Edits to a helical minibinder modelled against a Chloroflexota flavin reductase family protein

The binder, a 74-residue design with two helices, covered a largely polar surface on a flavin reductase family protein from Chloroflexota. Target helices, strands and loops all contributed to this surface, which mixed charged side chains with a few aromatic rings.

Target sequence: MTSDSPAIDPRHFRDVAGSFATGVTVVTTHDDEHGPHGMTANAVSSLSLDPTLFLVCVEIHAGSFEAMERAGGFAVNMLAADQEDVSRFFAQRNDPDDPMGSHGWTMSDGGSPLLDGALAWVDCRTHSVLDGGDHKIFVGEVTGCEVARPDADPLLFFRGRYRAIVAEAE

Starting binder sequence: MSPEELQREFYSILHDAKNLIYAIEDWYEDAKEAIKSGDPEAYKKLFAHFAMLVKSSENIIAAFESLVEKVEQQ

Predicted structure:
């Protein structure tokens, strides 16, 4: 068995992986010493129904990585179609003295921020953290969840661009 | 500041700079679409989005300046 297949080009792989359309989330954390933190993420998945688990992949060099480790818990805020501005805000480095900007939130029972206007949210206590190359996988045990806006369309992401659900043809 | 801490902070700044580059590319594509549409609401979204990118760049610069100050104080 012979192959001329060298290591996969990361740019090519990223382009291919972007063909898997996703929703968009903001993952939020809080601790008393540093306050709230949020990061836009689409590398997330439900994982288990028994126990109820959800996972988030976080790049080890992101500022969010340290916030996630310190907090010991997090919420996954699934964004609605009208929250593209929320997604763009949390995808960028923000002022450390104003990490949530103008975006409203309330504290969950588990101690993580829940963003106003989110389509749905999943509140987690960190269950385990697994190696994933240049990322780590934060596995959260779900301690609460809600579909806050059942009639709203999701914000979608496909091939590096925000997308919307197309209305059904009549 | 240890060499490991310094490297970690530089990588964090590089990570944010990389994300800013991608966001500017996305903004450019949105700008082309907005021009074609002529929709005033699309122009408002372009301005709001760009203002966020300018703020992000200012925050990245501030982080780098802070890191340089820490190195110079050693």
């Amino acid at each position: 068995m012979t192959s001329d297949s060298p290591a996969i080009d990361p740019r090519h792989f990223r382009d291919v992986a972007g063909s898997f359309a996703t929703g968009v989330t903001v993952v939020t954390t809080h601790d008393d010493e540093h306050g709230p933190h949020g990061m836009t993420a689409n590398a997330v998945s439900s994982l288990s129904l028994d126990p109820t688990l959800f996972l988030v992949c976080v790049e080890i060099h992101a500022g969010s990585f340290e916030a996630m480790e310190r907090a010991g818990g997090f919420a996954v805020n699934m964004l609605a179609a009208d929250q593209e501005d929320v997604s763009r805000f949390f995808a960028q480095r923000n002022d450390p003295d104003d990490p949530m900007g103008s975006h409203g939130w309330t504290m969950s029972d588990g101690g993580s921020p829940l963003l106003d206007g989110a389509l749905a949210w999943v509140d987690c206590r960190t269950h385990s953290v697994l190696d994933g190359g240049d990322h780590k996988i934060f596995v959260g045990e779900v301690t609460g969840c809600e579909v806050a806006r059942p009639d709203a369309d999701p914000l979608l992401f496909f091939r590096g661009r925000y997308r919307a659900i197309v209305a059904e043809a009549e | 500041m240890s060499p490991e801490e310094l490297q970690r902070e530089f990588y964090s700044i590089l990570h944010d700079a990389k994300n800013l580059i991608y966001a500017i590319e996305d903004w450019y594509e949105d700008a082309k679409e907005a021009i074609k549409s002529g929709d005033p609401e699309a122009y408002k979204k372009l301005f709001a989005h760009f203002a966020m990118l300018v703020k992000s760049s200012e925050n990245i610069i501030a982080a780098f300046e802070s890191l340089v100050e820490k190195v110079e104080q050693q």

One part of the site comprised target Glu59, His61 and Glu66. Another ran from helical Arg88 and Phe89 into a loop bearing Gln92 and Arg93. Target Arg14 and the strand residues Phe157, Arg161 and Tyr162 also belonged to the site.

All structures and changes in binding were predicted by computation, and none was checked by measurement. Each mutant was built from and compared with the best design so far, called the template. Edited positions always belong to the binder.

1. The edits were arginine 8 to proline, tyrosine 11 to valine and aspartate 26 to methionine, and they made no appreciable difference to predicted complex formation. Met26 exchanged salt bridges with target Arg88 and Arg161 for packing against target Phe157 and Tyr162, while Val11 still rested on target His61. The bridges from binder positions 8 and 18 to target Glu66 and Glu59 also disappeared. New nonpolar contact may have offset the lost charge pairs. The starting design remained the template.

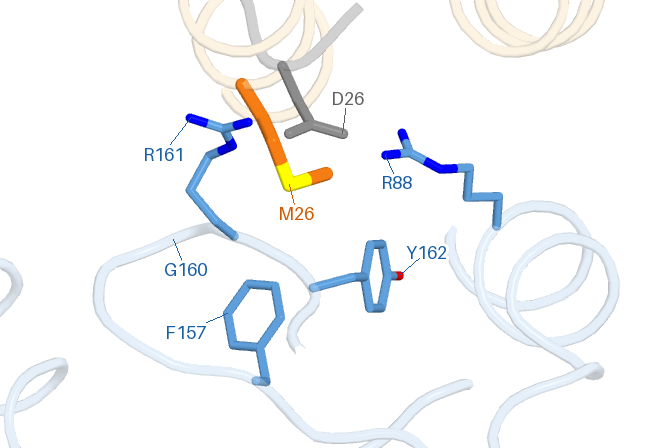
Aspartate 26 to methionine beside target Arg88, Phe157, Arg161 and Tyr162, with the old side chain gray, the new one orange and target residues blue. In every panel, a dashed line is a polar contact in that particular model; the text goes by what most predictions agree on, which may be fewer bonds.

2. A mutant combining aspartate 26 to glutamate, serine 56 to glutamate and alanine 63 to tyrosine was predicted to be the weaker binder and was discarded. It could not be placed reliably on the target, so its contacts were unknown. Binder Ser56 had hydrogen-bonded to target Gln92, and a longer, charged side chain may have fitted poorly there, although all three edits added bulk.

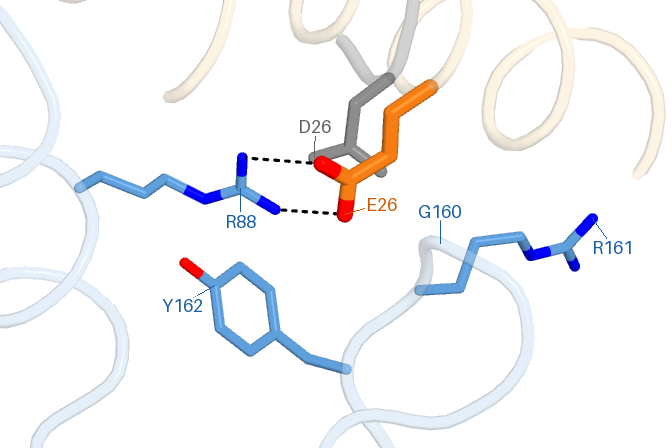
Aspartate 26 to glutamate, with target Arg88, Arg161 and Tyr162.

3. Aspartate 16 to isoleucine, lysine 18 to glutamate, tyrosine 22 to phenylalanine and leucine 53 to alanine were together flagged for a large predicted loss of affinity. The binding arrangement was uncertain. In the template, these positions had engaged target Arg93, Glu59, Arg14 and Gln92, respectively. The edits removed an acid, reversed a charge, deleted a hydrogen-bonding hydroxyl and shortened a packing side chain, and any of these could have contributed. None was kept.

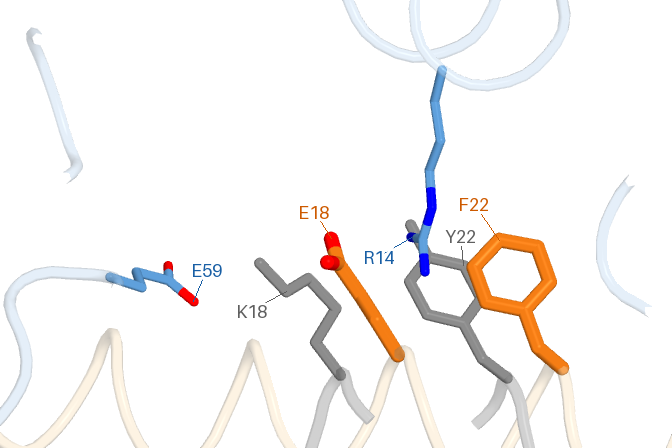
Tyrosine 22 to phenylalanine and lysine 18 to glutamate, with target Arg14 and Glu59.

4. Given tyrosine 11 to leucine, histidine 15 to arginine, lysine 18 to asparagine and alanine 63 to glycine, the mutant was expected roughly to equal the template in binding. Asn18 lost the salt bridge to target Glu59, but Arg15 formed one, which may have compensated. Leu11 still packed against target His61, and binder Ser12 gained a hydrogen bond to that residue's backbone. The template was unchanged.

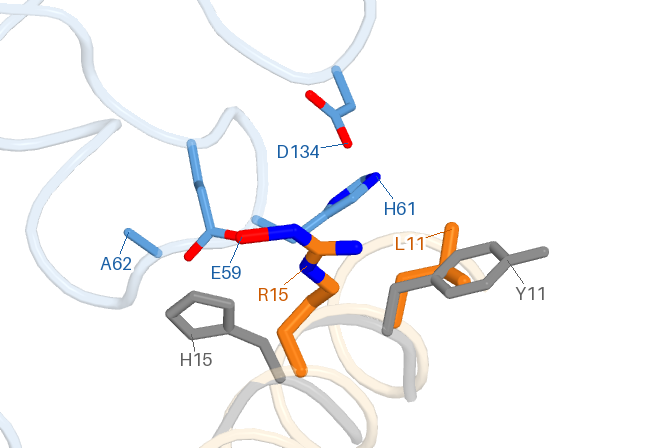
Histidine 15 to arginine and tyrosine 11 to leucine, with target Glu59, His61 and Ala62.

5. For serine 12 to proline, lysine 18 to leucine and alanine 63 to valine, the computed consequence for complex formation was a loss. Val63 gained packing against target Arg93, but the salt bridges from binder positions 8 and 18 were broken. The first mutant had tolerated losing both, so distortion of the first helix by Pro12, which lacks a backbone amide hydrogen, was a possible factor. The edits were dropped.

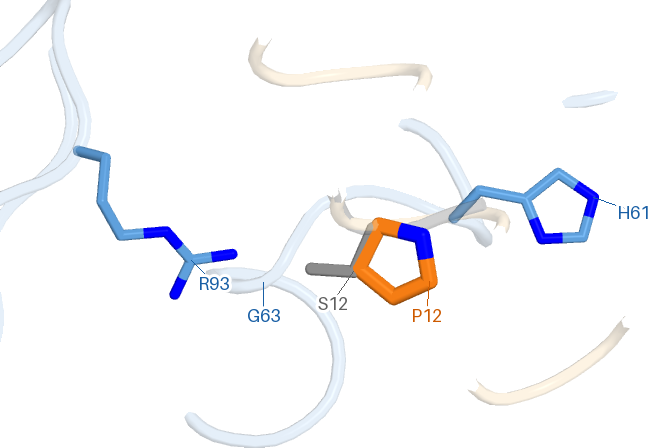
Serine 12 to proline, with target His61, Gly63 and Arg93.

6. The mutant carrying only methionine 52 to leucine was modelled as the stronger binder. Met52 had lain against target Asp85 and Arg88, whereas Leu52 packed against Arg88 and Phe89. Trading an acidic neighbour for an aromatic ring probably suited this hydrophobic side chain. The predicted gain could be assigned to this single edit, and the mutant became the template.

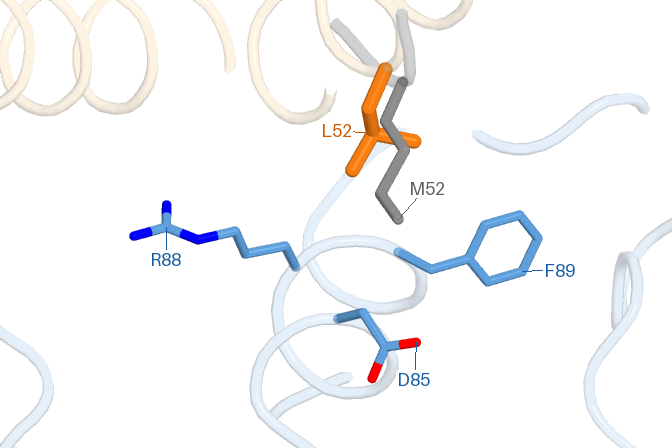
Methionine 52 to leucine, with target Asp85, Arg88 and Phe89.

7. Arginine 8 to threonine, leucine 20 to phenylalanine and glutamate 29 to leucine were flagged for a predicted drop in affinity. Thr8 gave up the salt bridge to target Glu66, while Phe20 and Leu29, like their predecessors, only grazed target Gln92 and Arg161. That bridge had seemed dispensable in the first mutant, so the contacts offered an incomplete explanation. The template stood.

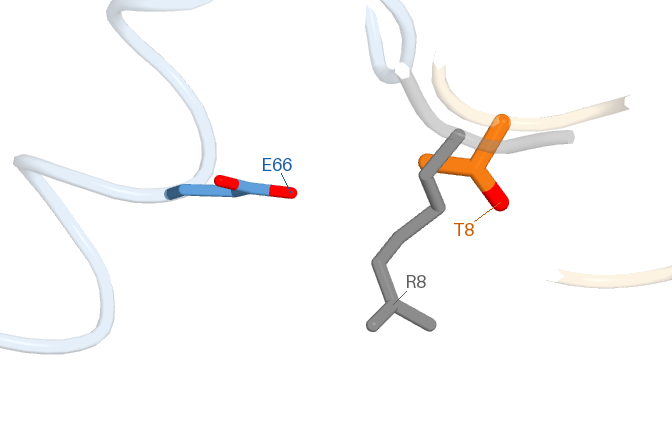
Arginine 8 to threonine, with target Glu66.

8. With histidine 15 to serine, tyrosine 22 to aspartate, aspartate 26 to methionine and histidine 49 to phenylalanine, the mutant was expected to surpass the template in binding. Ser15 preserved the hydrogen bond to target Glu59 with a smaller side chain, and Asp22 replaced packing against target Arg14 with a salt bridge. Met26 again left the arginines for target Phe157 and Tyr162. Phe49 lost a hydrogen bond to target Arg88 but still lay against it.

Elsewhere, binder Glu33 paired with target Arg161, and binder Asn19 and Leu52 gained contacts with target Gln92. Matching acids to arginines and nonpolar groups to rings plausibly helped, although no edit could be credited alone. All four entered the template.

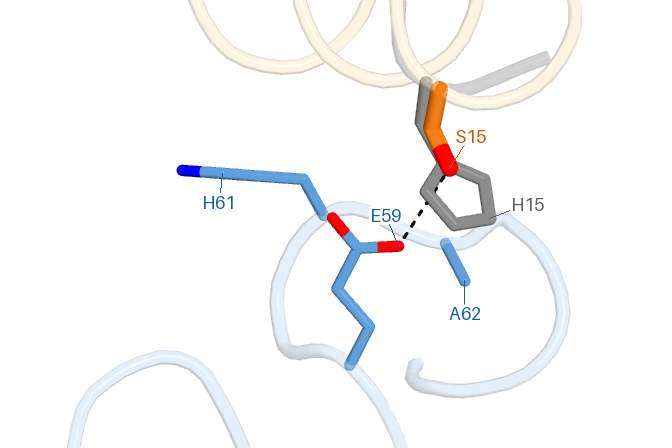
Histidine 15 to serine, with target Glu59, His61 and Ala62.

9. The predicted result of leucine 20 to phenylalanine, methionine 26 to arginine and glutamate 29 to leucine was a loss in complex formation. Arg26 touched target Phe157 but no longer Tyr162, and it brought positive charge into an arginine-rich area. Binder Leu52 also lost contact with target Gln92. Phe20 and Leu29 had appeared in the seventh mutant too, so Arg26 could not be singled out. The mutant was set aside.

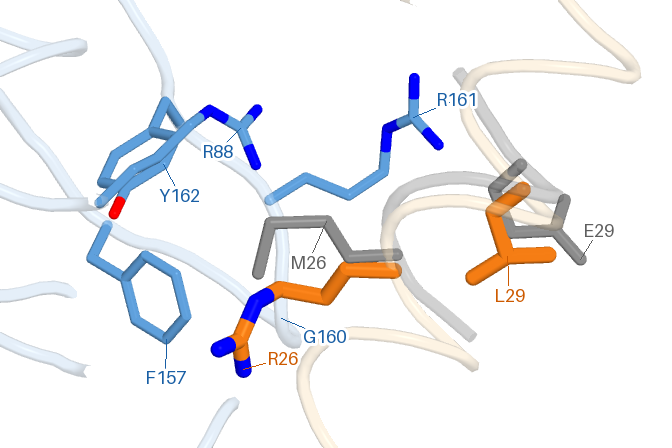
Methionine 26 to arginine and glutamate 29 to leucine, with target Arg88, Phe157, Arg161 and Tyr162.

10. A mutant bearing aspartate 16 to tryptophan, leucine 20 to tyrosine, alanine 23 to threonine and serine 56 to aspartate was computed to be much the weaker binder. No dependable complex was obtained. All four positions had faced target Gln92 or Arg93, and Trp16 could not reproduce the salt bridge to the latter. Crowding of this loop was a plausible cause, and the edits were abandoned.

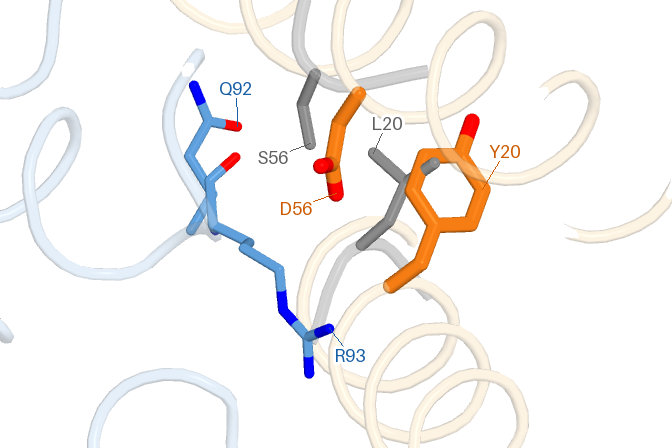
Serine 56 to aspartate and leucine 20 to tyrosine, with target Gln92 and Arg93.

11. Tyrosine 11 to glutamine, glutamate 29 to tryptophan and glutamate 33 to glutamine were flagged for reduced predicted affinity. Gln11 kept contact with target His61, and Trp29 scarcely reached target Arg161. The neutral Gln33 lost the salt bridge to Arg161, suggesting that removing two acids near this arginine was costly. The template was retained.

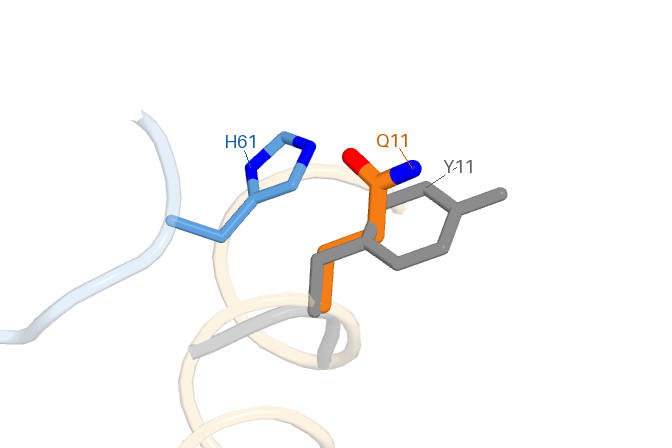
Tyrosine 11 to glutamine, with target His61.

12. Given serine 15 to alanine, asparagine 19 to glycine, alanine 23 to valine and leucine 52 to isoleucine, the mutant was expected to fall far short of the template. Ala15 and Gly19 lost hydrogen bonds to target Glu59 and Gln92, respectively. Ile52, branched closer to the backbone than leucine, retained target Arg88 but lost Phe89 and Gln92.

Val23 now pressed against target Gln92, which lost its packing with binder Leu53 and its hydrogen bond with binder Ser56. Ser56 bonded instead to the backbone of target Arg93. Disruption around Gln92 apparently outweighed the new contacts, and nothing was carried forward.

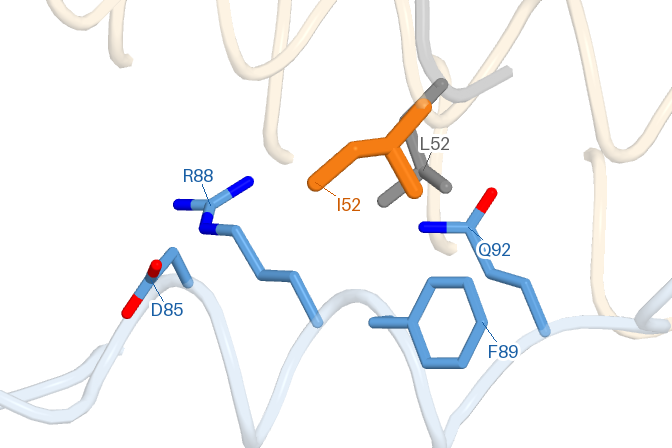
Leucine 52 to isoleucine, with target Asp85, Arg88, Phe89 and Gln92.

13. Serine 12 to tyrosine, aspartate 22 to asparagine, phenylalanine 49 to tyrosine and serine 56 to asparagine produced a large loss in modelled complex formation. Tyr12 and Tyr49 gained packing and hydrogen bonds at target Glu66 and Glu84, respectively. However, Asn22 lost the salt bridge to target Arg14, and Asn56 moved its hydrogen bond from target Gln92 to the Arg93 backbone. Binder Asn19, Leu52 and Leu53 also disengaged from Gln92. Peripheral additions seemed a poor exchange for these contacts, and the template stayed in place.

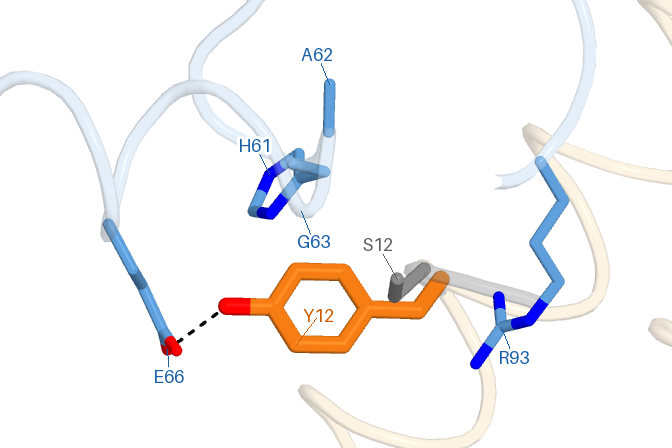
Serine 12 to tyrosine, with target His61, Ala62, Gly63 and Glu66.

14. The mutant with asparagine 19 to glutamine, glutamate 29 to aspartate, aspartate 30 to glycine and serine 56 to threonine was predicted to be a far weaker binder. Gly30 gave up salt bridges to target Arg88 and Arg161, and binder Glu33 also lost Arg161. Gln19 preserved its backbone hydrogen bond with target Gln92, but Thr56 merely packed against that residue, and binder Leu52 no longer did. Both the arginine pair and the loop were thus less engaged, which probably explained the result. The edits were rejected.

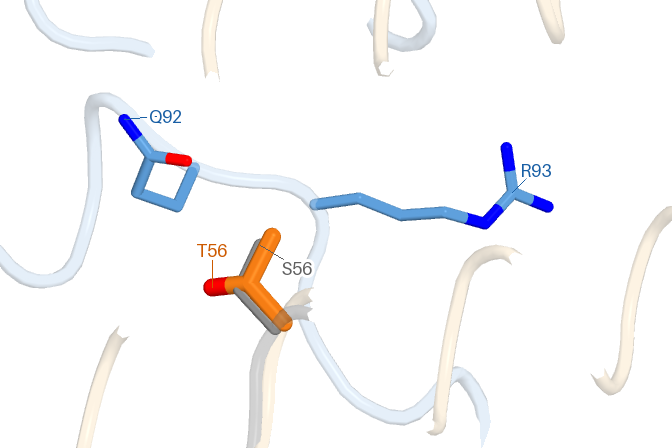
Serine 56 to threonine, with target Gln92 and Arg93.

15. Tyrosine 11 to methionine, serine 12 to isoleucine and glutamate 72 to lysine were flagged for a predicted gain in affinity. Met11 packed against target His61 as tyrosine had, Ile12 only brushed the target, and Lys72 made no persistent contact. Binder Arg8 added packing against target Glu66, while binder Met26 lost target Phe157. These small shifts did not clearly explain the outcome. All three edits joined the template.

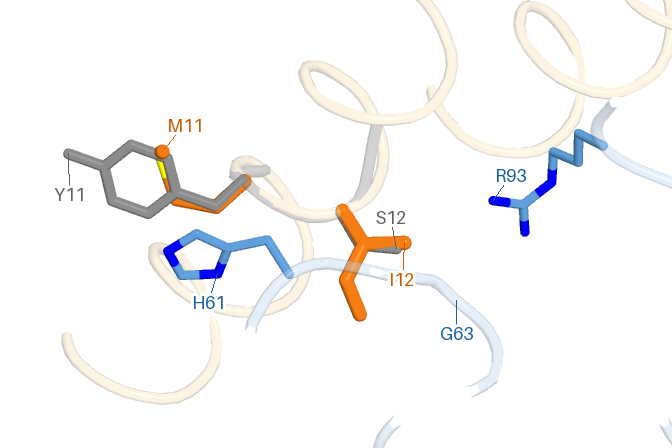
Serine 12 to isoleucine and tyrosine 11 to methionine, with target His61, Gly63 and Arg93.

16. With methionine 11 to tyrosine, alanine 48 to aspartate and serine 57 to glycine, the mutant was expected approximately to match the template in binding. Tyr11 again rested on target His61, and positions 48 and 57 had no lasting target contact before or after. Restoring tyrosine without evident cost suggested that Met11 had not driven the preceding gain. The template was kept.

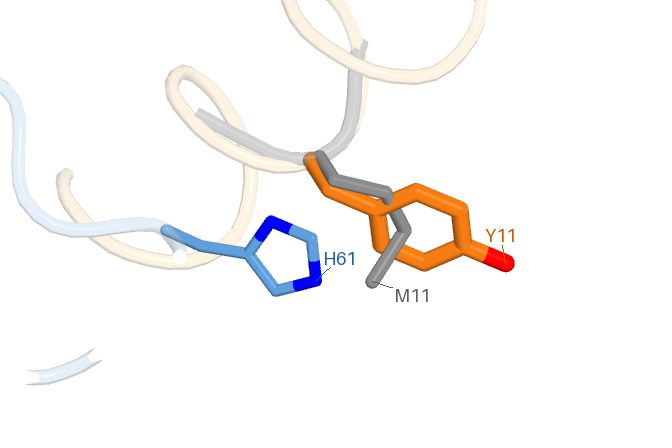
Methionine 11 to tyrosine, with target His61.

17. For serine 15 to alanine, aspartate 16 to glutamate, leucine 20 to glutamate and aspartate 30 to glutamate, the predicted consequence for complex formation was a large loss. The mutant's position on the target was uncertain. Ala15 lacked the hydroxyl that had bonded to target Glu59. Lengthening the acids at 16 and 30 may have upset their arginine pairings, and Asp30 had already lain near the like-charged target Glu84. These edits were not adopted.

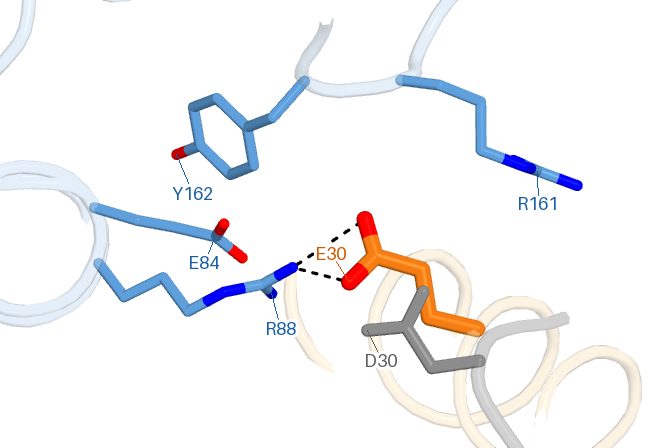
Aspartate 30 to glutamate, with target Glu84, Arg88 and Arg161.

The best design was the fifteenth mutant, which had a confidently modelled interface and was predicted to bind far better than the starting design. It carried Met11, Ile12, Ser15, Asp22, Met26, Phe49, Leu52 and Lys72 as its edits.

Final binder sequence: MSPEELQREFMIILSDAKNLIDAIEMWYEDAKEAIKSGDPEAYKKLFAFFALLVKSSENIIAAFESLVEKVKQQ

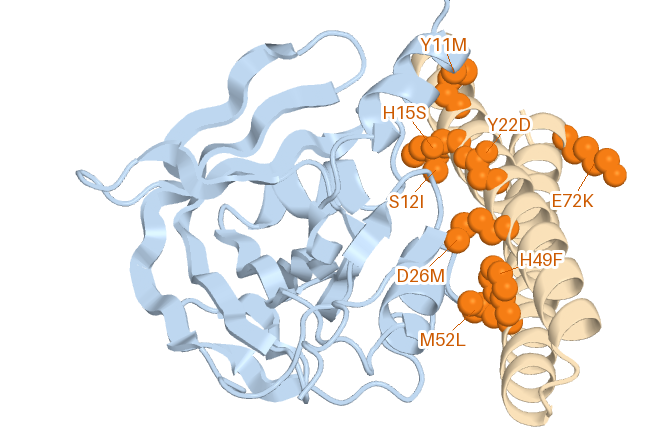
The whole final complex, with the target pale blue, the binder pale orange and the side chains that differ from the start as orange spheres.

The predictions favored a binder that closely enclosed target Gln92 and Arg93, using Asn19 and Ser56 for hydrogen bonds to Gln92, Leu52 and Leu53 for packing against it, and Asp16, Asn59 and Ile60 against Arg93. They favored acids at binder positions 22, 30 and 33, facing target Arg14, Arg88 and Arg161, and nonpolar side chains at 26, 49 and 52, against target Tyr162, Arg88 and Phe89. Binder position 15 appeared to need a polar partner for target Glu59, whereas position 11 accepted several hydrophobic residues against target His61.

The predictions disfavored mutants that replaced binder Asp16 or Asp30, even with glutamate, enlarged Ser56 or Ala23, altered Leu20 or Glu29, or placed proline at 12 or arginine at 26. Only leucine 52 was tested alone, so the other preferences remained inferences from combined edits. Overall, the models favored preserving the contacts around target Gln92 and the arginines over adding new ones at the rim.